Biochemist: Our target is a cupin domain-containing protein from Bacillaceae, and the sequence may be only one domain of it. The binder is a nanobody of 121 residues. Both are numbered sequentially along the chain shown.
Target sequence: MTIKKAEESQTFNDARFTKNILFKEEGTTAFILNFLPGQTLPPHPHPGAHVYLFVMEGSGICTIDNEKHDISAKDVIHCEDKQILSVENNGHAPLSIYVVLAKKS
Starting binder sequence: EVQLVESGGGLVQPGGSLRLSCAASGSFSSDYVLAWYRQAPGKGRELVAGIFSGGDTYYADSVKGRFTISRDNAKNTLYLQMNSLRPEDTAVYYCAFLDWDSGGLPEVDYWGQGTLVTVSS

This is the structural model for those sequences.
């Protein structure tokens, strides 16, 4: 059992979003994505893996297969392996998202 | 580190074809994505197509059936065959390398310089 304080991985960079790995196990990776206003995660798929996102703080836009969705704190999102995911902080406050990437059996 | 050099852009009429090339060099992880993105004036970069190190491919809906991504492992070169080109395909096309091993949700770590494709009558 390992316990980590998520706020210690809520670090930000003026030039681009950050990705801080919390746990990396065989088949599963958990990390926190952190976005200052205007920062984006470019569109990409995750072949062979499910992606689960939990918005920790802030708000933004999550786009899955060209469908834009407003997201905010406490939202839980699932992205299937072949869907194209992107994220944008279009607001005025920091956005942090807890993410689990789980390889399909 | 990875270096990417695009080529093959140019002026073409609607309905025409172009083949873009991206010469890739450097140290690759065991899991990565090579991808094409494009950027029209005044817009952000959008995904066009990608190919994983294991061979799986993916395409944006706007280009499915018209564009084909491939690579030549011997030459370490990524290709984008663009057929049935339309004026809305006009953009600077970028080759990108995404490092899958760094946590599974890659950021685009390396970009090429871009190659301009203009589709105009």
């Amino acid at each position: 059992m390992t316990i980590k304080k998520a706020e210690e991985s809520q670090t930000f960079n003026d030039a681009r979003f950050t990705k801080n790995i919390l746990f990396k196990e065989e088949g599963t990776t958990a990390f926190i994505l952190n976005f200052l206003p205007g920062q984006t995660l470019p569109p990409h798929p995750h072949p062979g893996a499910h992606v689960y996102l939990f918005v920790m703080e802030g708000s933004g836009i999550c786009t899955i297969d060209n469908e834009k969705h407003d997201i905010s704190a406490k939202d839980v999102i699932h992205c299937e392996d072949k869907q194209i995911l992107s994220v944008e902080n279009n607001g005025h406050a920091p956005l942090s998202i807890y993410v689990v990437l789980a390889k399909k059996s | 580190e990875v270096q990417l050099v695009e080529s093959g852009g140019g002026l073409v009429q609607p309905g025409g074809s172009l083949r873009l090339s991206c010469a890739a060099s450097g140290s690759f992880s065991s899991d990565y994505v090579l991808a094409w993105y494009r950027q029209a004036p005044g817009k952000g970069r959008e995904l066009v197509a990608g190919i994983f190190s294991g061979g799986d491919t993916y395409y944006a809906d706007s280009v499915k059936g018209r564009f084909t991504i491939s690579r030549d492992n011997a030459k370490n070169t990524l290709y984008l065959q663009m057929n049935s080109l339309r004026p809305e395909d006009t953009a600077v096309y970028y080759c990108a390398f995404l490092d899958w091993d760094s946590g599974g949700l890659p950021e685009v770590d390396y970009w090429g310089q871009g190659t301009l494709v203009t589709v105009s009558s």
How does this starting design sit on the target?

Structural biologist: We can't say. The model gives it no placement worth trusting, so no binder residue can be assigned a target contact yet. Cupins are small beta-barrel proteins, but that alone doesn't tell us where a nanobody would dock. Keep in mind that every structure here, and every effect on binding, comes from a prediction model's scoring of the interface, not from an experiment. Whether any of these designs really binds is unknown.

Biochemist: The starting design is the first incumbent, then. Take F52L + L105F + E107L, with one substitution in CDR2 and two in CDR3. The old residues have no reliable contacts. Is predicted binding to the target diminished in this mutant?

Structural biologist: No, predicted binding is essentially undiminished, but it isn't improved either, so the incumbent stays. The new Leu52, Phe105 and Leu107 can't be placed reliably, and the contacts offer no explanation.

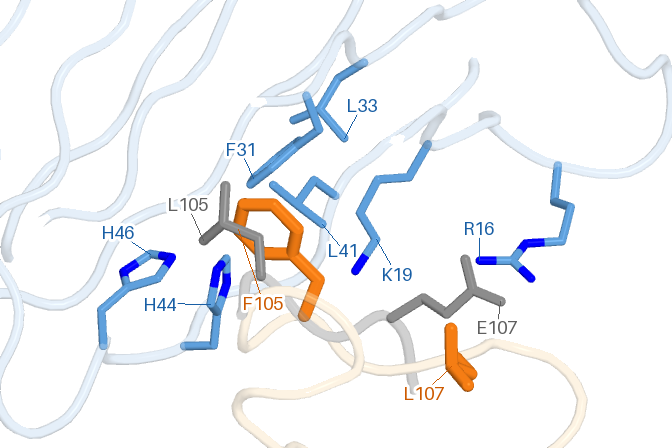
L105F and E107L on the binder, old side chains in gray and new ones in orange, with target residues including Arg16, Lys19, Phe31 and His44 in blue. Throughout, dashed lines are the polar contacts of just the one model drawn; some don't hold up in repeat predictions, and the text doesn't count them.

Biochemist: Next is F52L + S102D + G104V. It repeats the CDR2 substitution and adds an acid and a branched apolar residue in CDR3. Again, the old contacts are unknown. Beneficial, detrimental or neutral?

Structural biologist: Neutral, by prediction. The incumbent is kept. Leu52, Asp102 and Val104 have no dependable pose, so there is no structural reason to give.

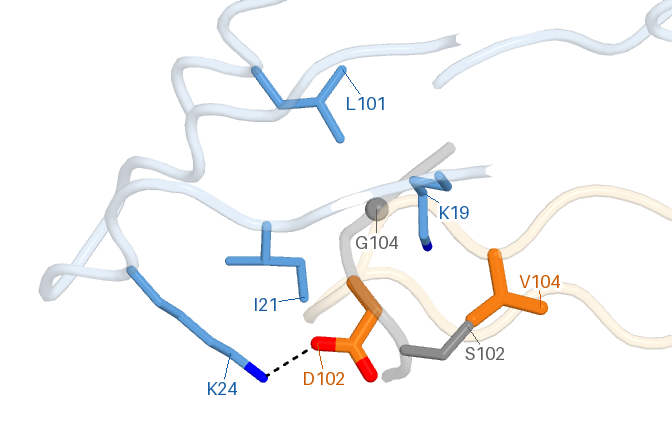
S102D and G104V on the binder, with target residues Lys19, Ile21, Lys24 and Leu101.

Biochemist: Now Y58G + W100F + G103L. Tyr58 is in CDR2, while Trp100 and Gly103 are in CDR3, all without known contacts. Which direction does the predicted affinity move?

Structural biologist: Downward, so none of the three is carried forward. Gly58, Phe100 and Leu103 still have no trustworthy placement. With three simultaneous changes, we can't tell which one hurts.

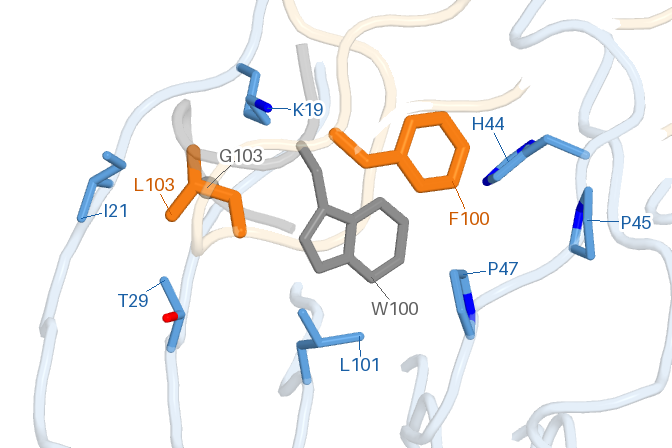
W100F and G103L on the binder, with target residues including Lys19, Ile21, Pro45, Pro47 and Leu101.

Biochemist: What about Y58A + G104R + L105P? It trims the same CDR2 tyrosine and puts an arginine and a proline side by side in CDR3. The old residues are still unplaced. Would this mutant be preferred over the incumbent?

Structural biologist: No, the incumbent is predicted to bind better and stays. Ala58, Arg104 and Pro105 can't be positioned with any confidence, and the cause stays open.

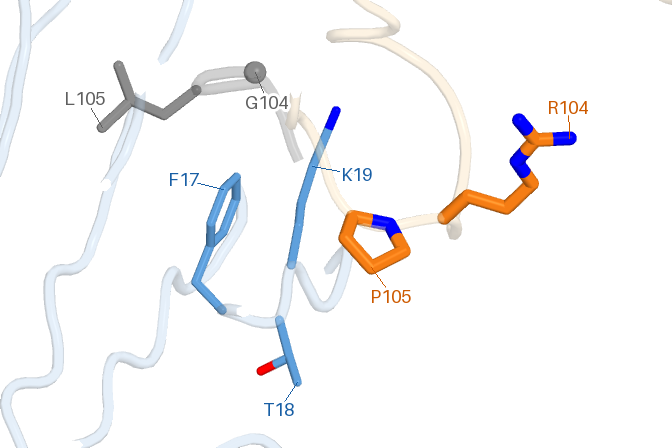
L105P and G104R, with the old binder laid onto the new pose, near target residues Phe17, Thr18 and Lys19.

Biochemist: Then G54S + Y58I + W100F, two substitutions in CDR2 and one in CDR3, with no reliable contacts beforehand. Is predicted binding diminished?

Structural biologist: No, it is predicted to be enhanced, and this mutant becomes the incumbent. The interface can now be read. Ile58 packs against the target's Pro45, Lys82 and Ile84, and Phe100 packs against its His46 and Pro47. Ser54 makes no lasting contact. Apolar side chains plausibly suit the proline-rich loop, but the three substitutions arrive together, so none can claim the gain.

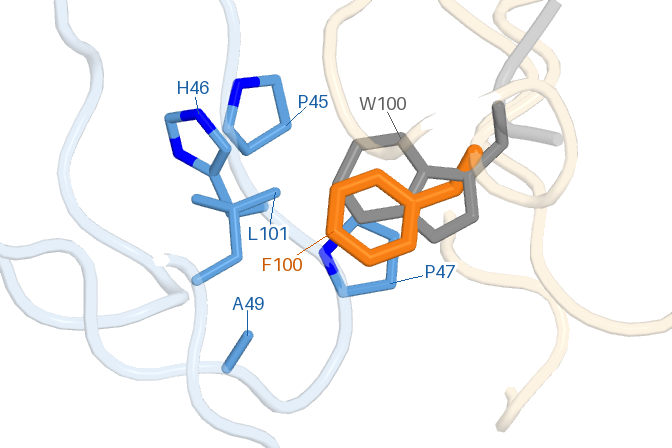
W100F on the binder, with target residues Pro45, His46, Pro47, Ala49 and Leu101.

Biochemist: On that incumbent, consider I58Y + G103T + E107K. Ile58 has the contacts you just described. Gly103 lies lightly against the target's Lys19, Ile21, Lys24, Thr29 and Phe31, and Glu107 forms a salt bridge with its Arg16. Beneficial, detrimental or neutral?

Structural biologist: Detrimental, by prediction, so the incumbent stays. Tyr58, Thr103 and Lys107 all lose a dependable pose. Giving up the Ile58 packing may contribute, but the combination doesn't isolate it.

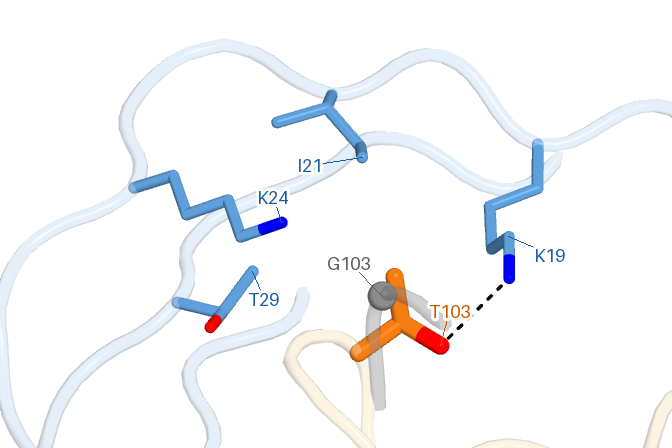
G103T on the binder, with target residues Lys19, Ile21, Lys24 and Thr29.

Biochemist: And Y59W + S102A + G103R? Tyr59 in CDR2 grazes the target's Ile84, Ser102 comes near Lys19 and Lys24, and Gly103 is in the light contact already described. Which way does predicted affinity go?

Structural biologist: Downward, and the incumbent is retained. Trp59, Ala102 and Arg103 have no reliable placement. One likely factor is that Arg103 brings positive charge close to two target lysines, though the other two substitutions could also matter.

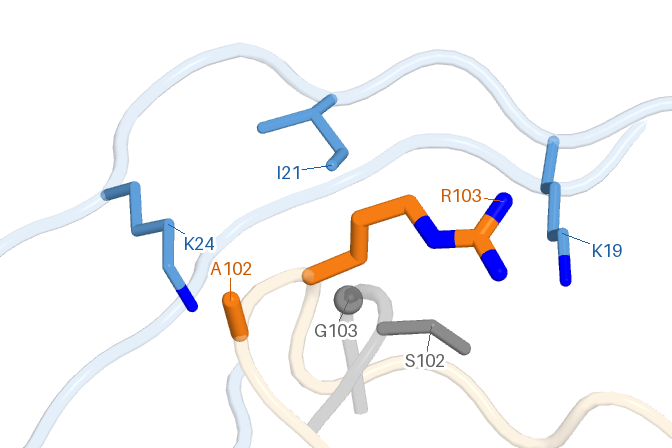
G103R and S102A on the binder, with target residues Lys19, Ile21 and Lys24.

Biochemist: Let's test G103T alone, then, where glycine has only light contacts. Would this mutant be preferred over the incumbent?

Structural biologist: No, and the incumbent isn't preferred either. The two are predicted to bind about equally, so the incumbent stays. Thr103 hydrogen-bonds to the target's Lys19 and packs on Lys19, Ile21, Thr29 and Phe31, while the binder's Tyr37 gains packing on Pro43. Against that, the backbone hydrogen bond from Asp101 to Lys24 and the salt bridge from Glu107 to Arg16 disappear. The gains and losses may roughly cancel.

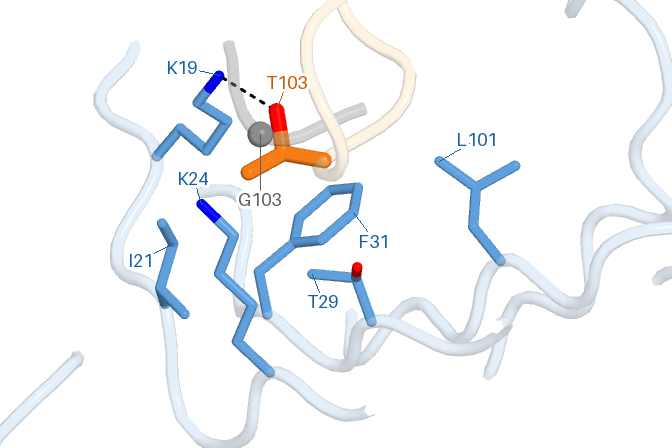
G103T on the binder, with target residues including Lys19, Ile21, Thr29, Phe31 and Leu101.

Biochemist: Next, F100M alone. Phe100 packs on the target's His46 and Pro47. Is predicted binding diminished?

Structural biologist: Yes, diminished, so Phe100 stays. Met100 leaves the model without a dependable pose. Methionine is apolar but has no aromatic ring, which suggests that greasiness alone isn't enough beside His46 and Pro47.

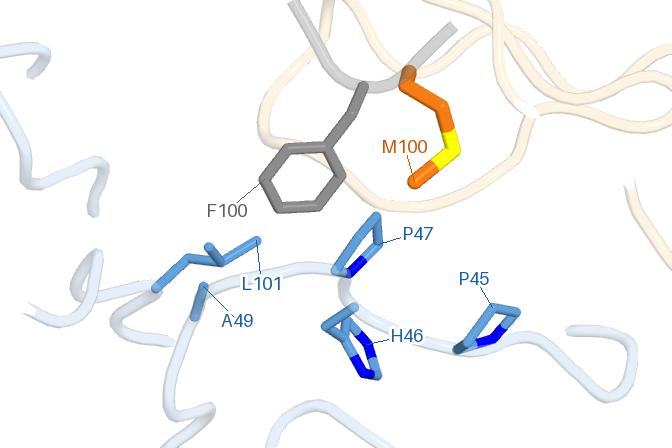
F100M on the binder, with target residues Pro45, His46, Pro47, Ala49 and Leu101.

Biochemist: S102T is another single substitution in CDR3. Ser102 only skims the target's Lys19 and Lys24. Beneficial, detrimental or neutral?

Structural biologist: Neutral, by prediction, and the incumbent is unchanged. Thr102 gains a backbone hydrogen bond to Lys19, while Glu107 loses its salt bridge with Arg16. Again, one polar contact seems to be traded for another.

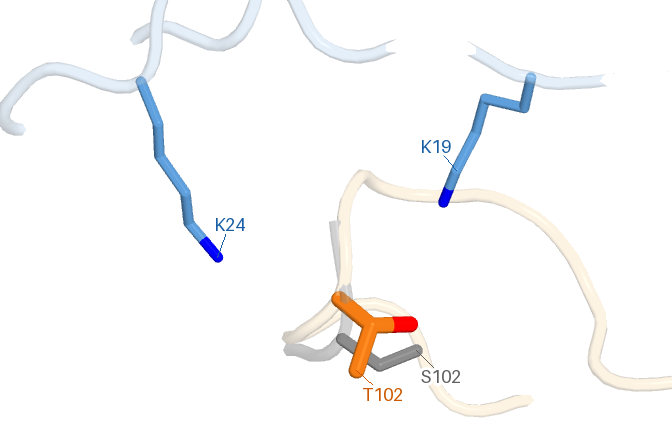
S102T on the binder, with target residues Lys19 and Lys24.

Biochemist: Back to position 100 with F100L, again replacing the ring that packs on His46 and Pro47. Which direction does predicted affinity take?

Structural biologist: Downward. The incumbent keeps its phenylalanine. Leu100 has no reliable placement, and like methionine it is apolar without being aromatic, so the same inference holds.

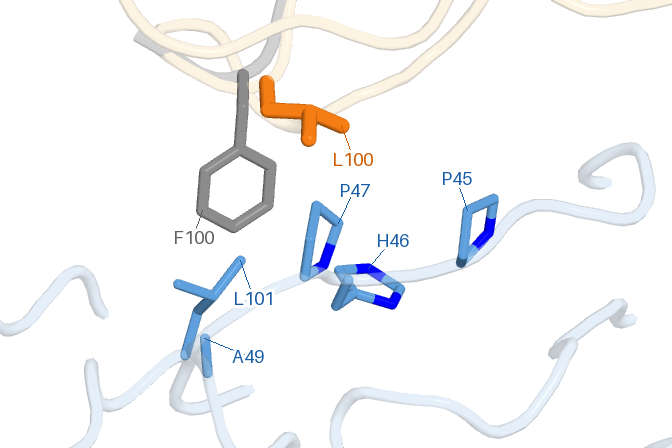
F100L on the binder, with target residues Pro45, His46, Pro47, Ala49 and Leu101.

Biochemist: Now D31I + E107K + V108A. Asp31 in CDR1 forms a salt bridge with the target's Lys103, Glu107 forms one with Arg16, and Val108 has no lasting contact. Would this mutant be preferred?

Structural biologist: Yes, it is predicted to bind better, and all three substitutions enter the new incumbent. Ile31 packs on the target's Pro47, while Lys107 and Ala108 make no steady contact. The pose also shifts. Asp101 gains a salt bridge with Lys24 and Leu105 gains packing on Leu101, while Leu47 lets go of Pro43, Phe100 lets go of His46, and Asp101 loses its backbone hydrogen bond to Lys24. An apolar residue facing Pro47 may help, but the gain belongs to the trio.

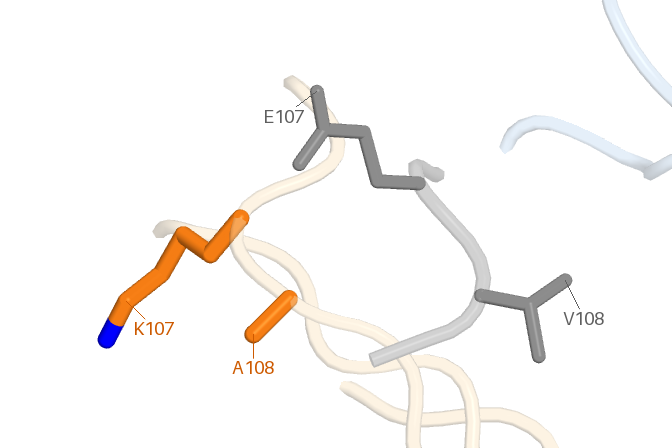
E107K and V108A, with the old binder laid onto the new pose and no target residue close enough to be drawn.

Biochemist: In this shifted pose, try G103T alone once more. Gly103 now lies lightly against the target's Ala49 and Leu101. Is predicted binding diminished?

Structural biologist: Yes, severely, so glycine stays in the incumbent. Thr103 leaves no trustworthy pose. Perhaps the added bulk doesn't fit this arrangement, but without a pose that is only a guess.

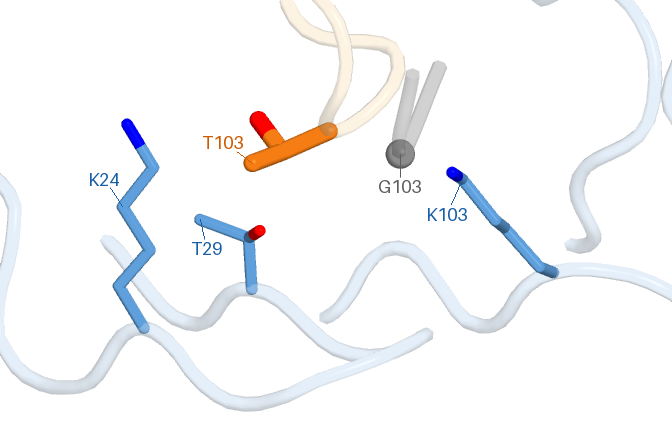
G103T on the binder, with target residues Lys24, Thr29 and Lys103.

Biochemist: What about F100L + G103H + P106Q, all in CDR3? Phe100 packs on the target's Pro47, and Gly103 has the light contacts just mentioned. Pro106 makes a backbone hydrogen bond to Lys19 and packs on His46. Choose a label.

Structural biologist: Detrimental, by prediction, and the incumbent stays. The pose moves again. Leu100 packs on Ala49, His103 on Phe31 and Leu101, and Gln106 on Phe17, while Leu98 gains Pro45. In exchange, Ile58 loses Lys82, and Leu105 loses both Phe31 and Leu101. The loss of those apolar contacts is a plausible reason, but the share of each substitution is unknown.

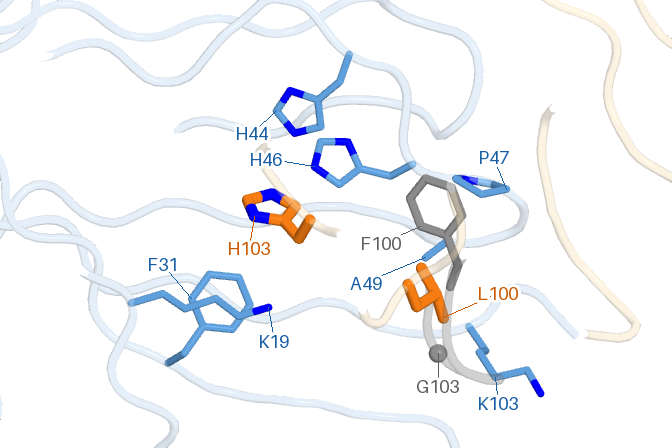
G103H and F100L, with the old binder laid onto the new pose, near target residues including Lys19, Phe31, His46, Pro47 and Ala49.

Biochemist: Next is V33T + S102D + G104R. Val33 in CDR1 packs on the target's Pro47, Ser102 grazes Lys103, and Gly104 sits lightly against His46, Pro47 and Leu101. Which direction does predicted affinity move?

Structural biologist: Sharply downward, so nothing is carried forward. Thr33, Asp102 and Arg104 can't be placed reliably. A large, charged arginine looks ill suited to the space beside Pro47 and Leu101, but the blame can't be divided.

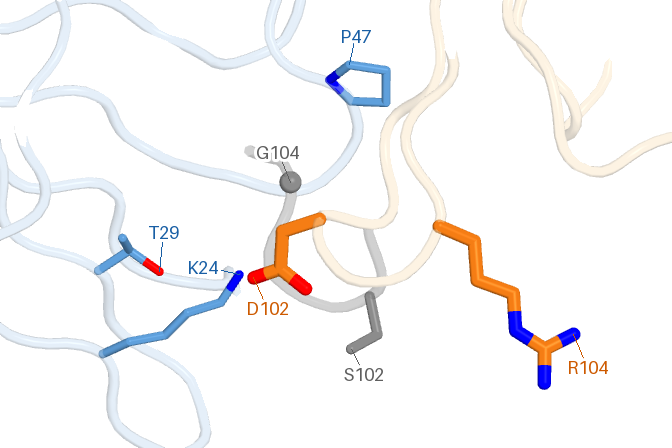
G104R and S102D, with the mutant laid onto the earlier design's pose, near target residues Lys24, Thr29 and Pro47.

Biochemist: Then I31V + L105Y + P106H. Ile31 packs on the target's Pro47, Leu105 on Thr29, Phe31 and Leu101, and Pro106 has its backbone hydrogen bond to Lys19 and its packing on His46. Would this mutant be preferred over the incumbent?

Structural biologist: Yes, by a wide predicted margin, and all three substitutions are adopted. Val31 still packs on Pro47. Tyr105 keeps the three old contacts and adds Lys19 and Ile21. His106 retains the backbone hydrogen bond to Lys19 but packs on His44 instead of His46, and Phe100 gains Pro45. The broader reach of Tyr105 is a reasonable explanation, although this mutant alone doesn't prove it.

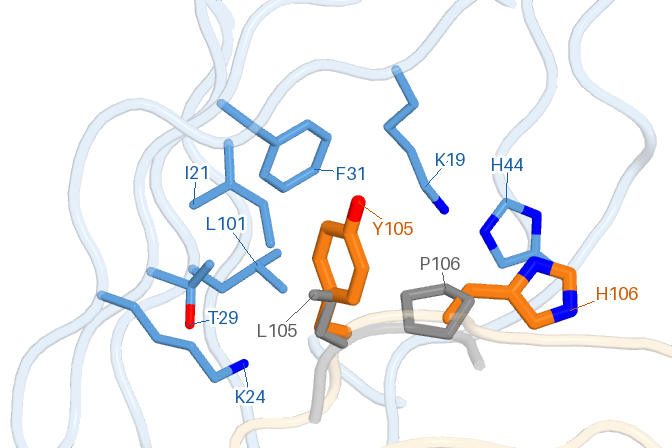
L105Y and P106H on the binder, with target residues including Lys19, Ile21, Thr29, Phe31, His44 and Leu101.

Biochemist: Y105Q probes that position by itself. Tyr105 packs on the target's Lys19, Ile21, Thr29, Phe31 and Leu101. Is predicted binding diminished?

Structural biologist: Yes, by a large amount, so Tyr105 stays. Gln105 only grazes Lys19 and Ile21. Elsewhere, Phe100 loses Pro45, and His106 loses both its hydrogen bond to Lys19 and its packing on His44. Glutamine is polar and has no ring, so it probably makes a poor partner for this largely apolar patch.

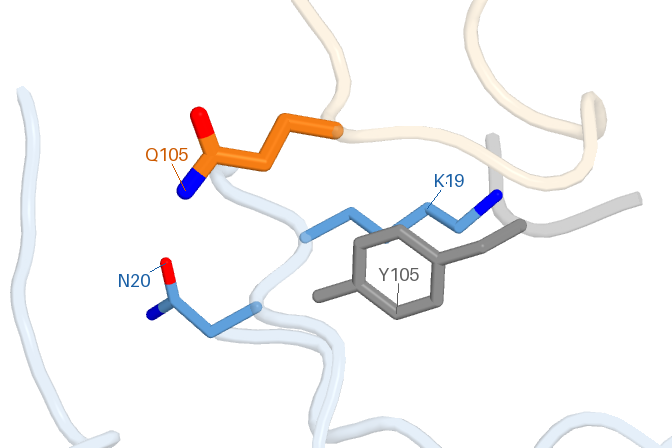
Y105Q, with the old binder laid onto the new pose, near target residues Lys19 and Asn20.

Biochemist: With Tyr105 and His106 in place, consider G103T alone again. Gly103 lies lightly against the target's Ala49 and Leu101. Beneficial, detrimental or neutral?

Structural biologist: Beneficial, by prediction, and Thr103 joins the incumbent. It packs on the target's Gly27 and Thr28 and hydrogen-bonds to Thr29. A small side chain with a hydroxyl group suits that polar stretch. The same substitution fares differently on earlier incumbents, so its value appears to depend on the surrounding loop.

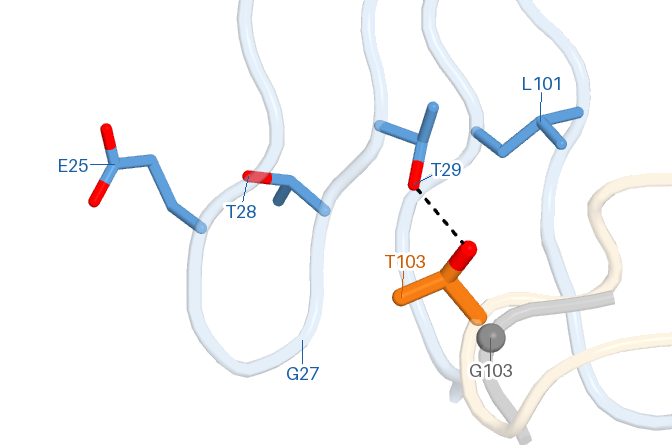
G103T on the binder, with target residues Glu25, Gly27, Thr28, Thr29 and Leu101.

Biochemist: And I58V + Y59S + Y105F? Ile58 packs on the target's Pro45, Lys82 and Ile84, Tyr59 has no steady contact, and Tyr105 has its five partners. Which way does predicted affinity go?

Structural biologist: Far downward, so the incumbent holds. Phe105 keeps all five contacts, so the contact list shows no fault there. Ser59 merely brushes Ile84. Val58 keeps Lys82 but loses Pro45 and Ile84, and its shorter side chain may be part of the reason. The three effects remain unseparated.

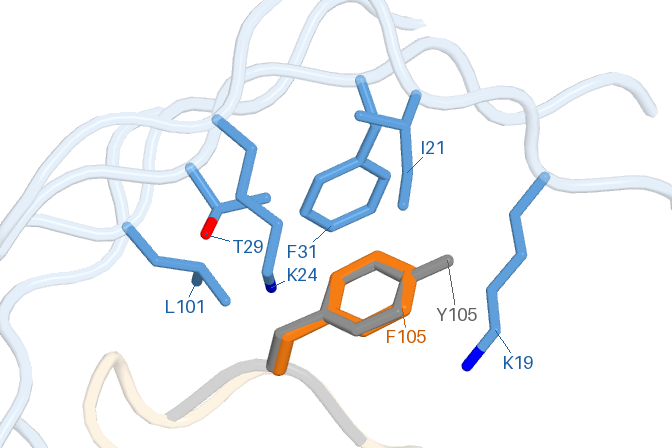
Y105F on the binder, with target residues Lys19, Ile21, Lys24, Thr29, Phe31 and Leu101.

Biochemist: So which design stands as the overall best?

Structural biologist: The one that gains Thr103 on top of Tyr105 and His106. It is predicted to bind far better than the starting design, and its modelled interface is confident. It carries D31V + G54S + Y58I + W100F + G103T + L105Y + P106H + E107K + V108A.
Final binder sequence: EVQLVESGGGLVQPGGSLRLSCAASGSFSSVYVLAWYRQAPGKGRELVAGIFSSGDTIYADSVKGRFTISRDNAKNTLYLQMNSLRPEDTAVYYCAFLDFDSTGYHKADYWGQGTLVTVSS

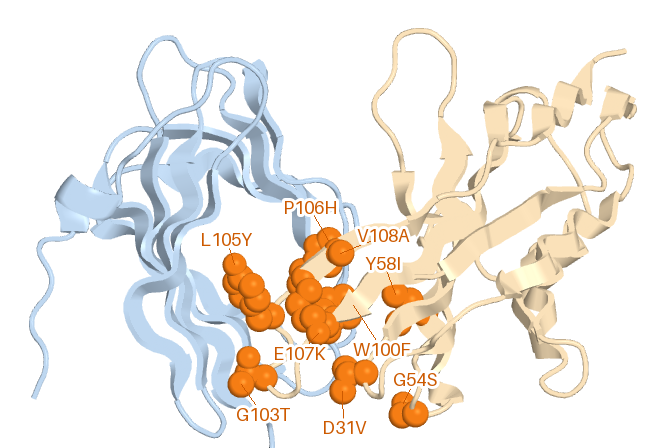
The whole final complex, target in pale blue and binder in pale orange, with the side chains that differ from the start shown as orange spheres.

Biochemist: What does this target want from a binder?

Structural biologist: The predictions favor an apolar and aromatic core with a few well-placed polar contacts around it. Position 105 is central. Tyrosine there covers the target's Lys19, Ile21, Thr29, Phe31 and Leu101, and glutamine alone is predicted to be very costly. Phenylalanine keeps those contacts but has been tried on this pose only in a losing combination, so the importance of the tyrosine hydroxyl is unsettled.

Position 100 favors phenylalanine, which packs on Pro45 and Pro47 in the final model. Leucine and methionine each do worse as single substitutions, so an aromatic ring seems to matter. Whether phenylalanine beats the original tryptophan is never tested in isolation.

Around the target's proline-rich loop, small apolar residues at 31 and 33 pack on Pro47, and Phe52 covers Pro45, Pro47 and Lys82. Isoleucine at 58 bridges Pro45, Lys82 and Ile84. Every combination that replaces it is predicted to do worse, but none isolates it.

Biochemist: And the polar contacts?

Structural biologist: The target's lysines favor acids in the right places. Asp56 pairs with Lys82, and Asp101 with Lys24. Tyr37 hydrogen-bonds to the backbone of Pro43, while the backbone of residue 106 bonds to Lys19. By contrast, the salt bridge from Glu107 to Arg16 looks dispensable, since two mutants lose it with little predicted change.

Position 103 depends on context. Threonine alone is neutral, then strongly harmful, then helpful as the rest of the interface changes, so it is worth retesting whenever the loop moves.

As for what to avoid, the predictions speak against replacing the aromatic residues at 100 and 105 with non-aromatic ones. They also give reason for caution about arginine at 103 or 104, near the target's lysines and apolar patch, though it appears only in combinations that lose.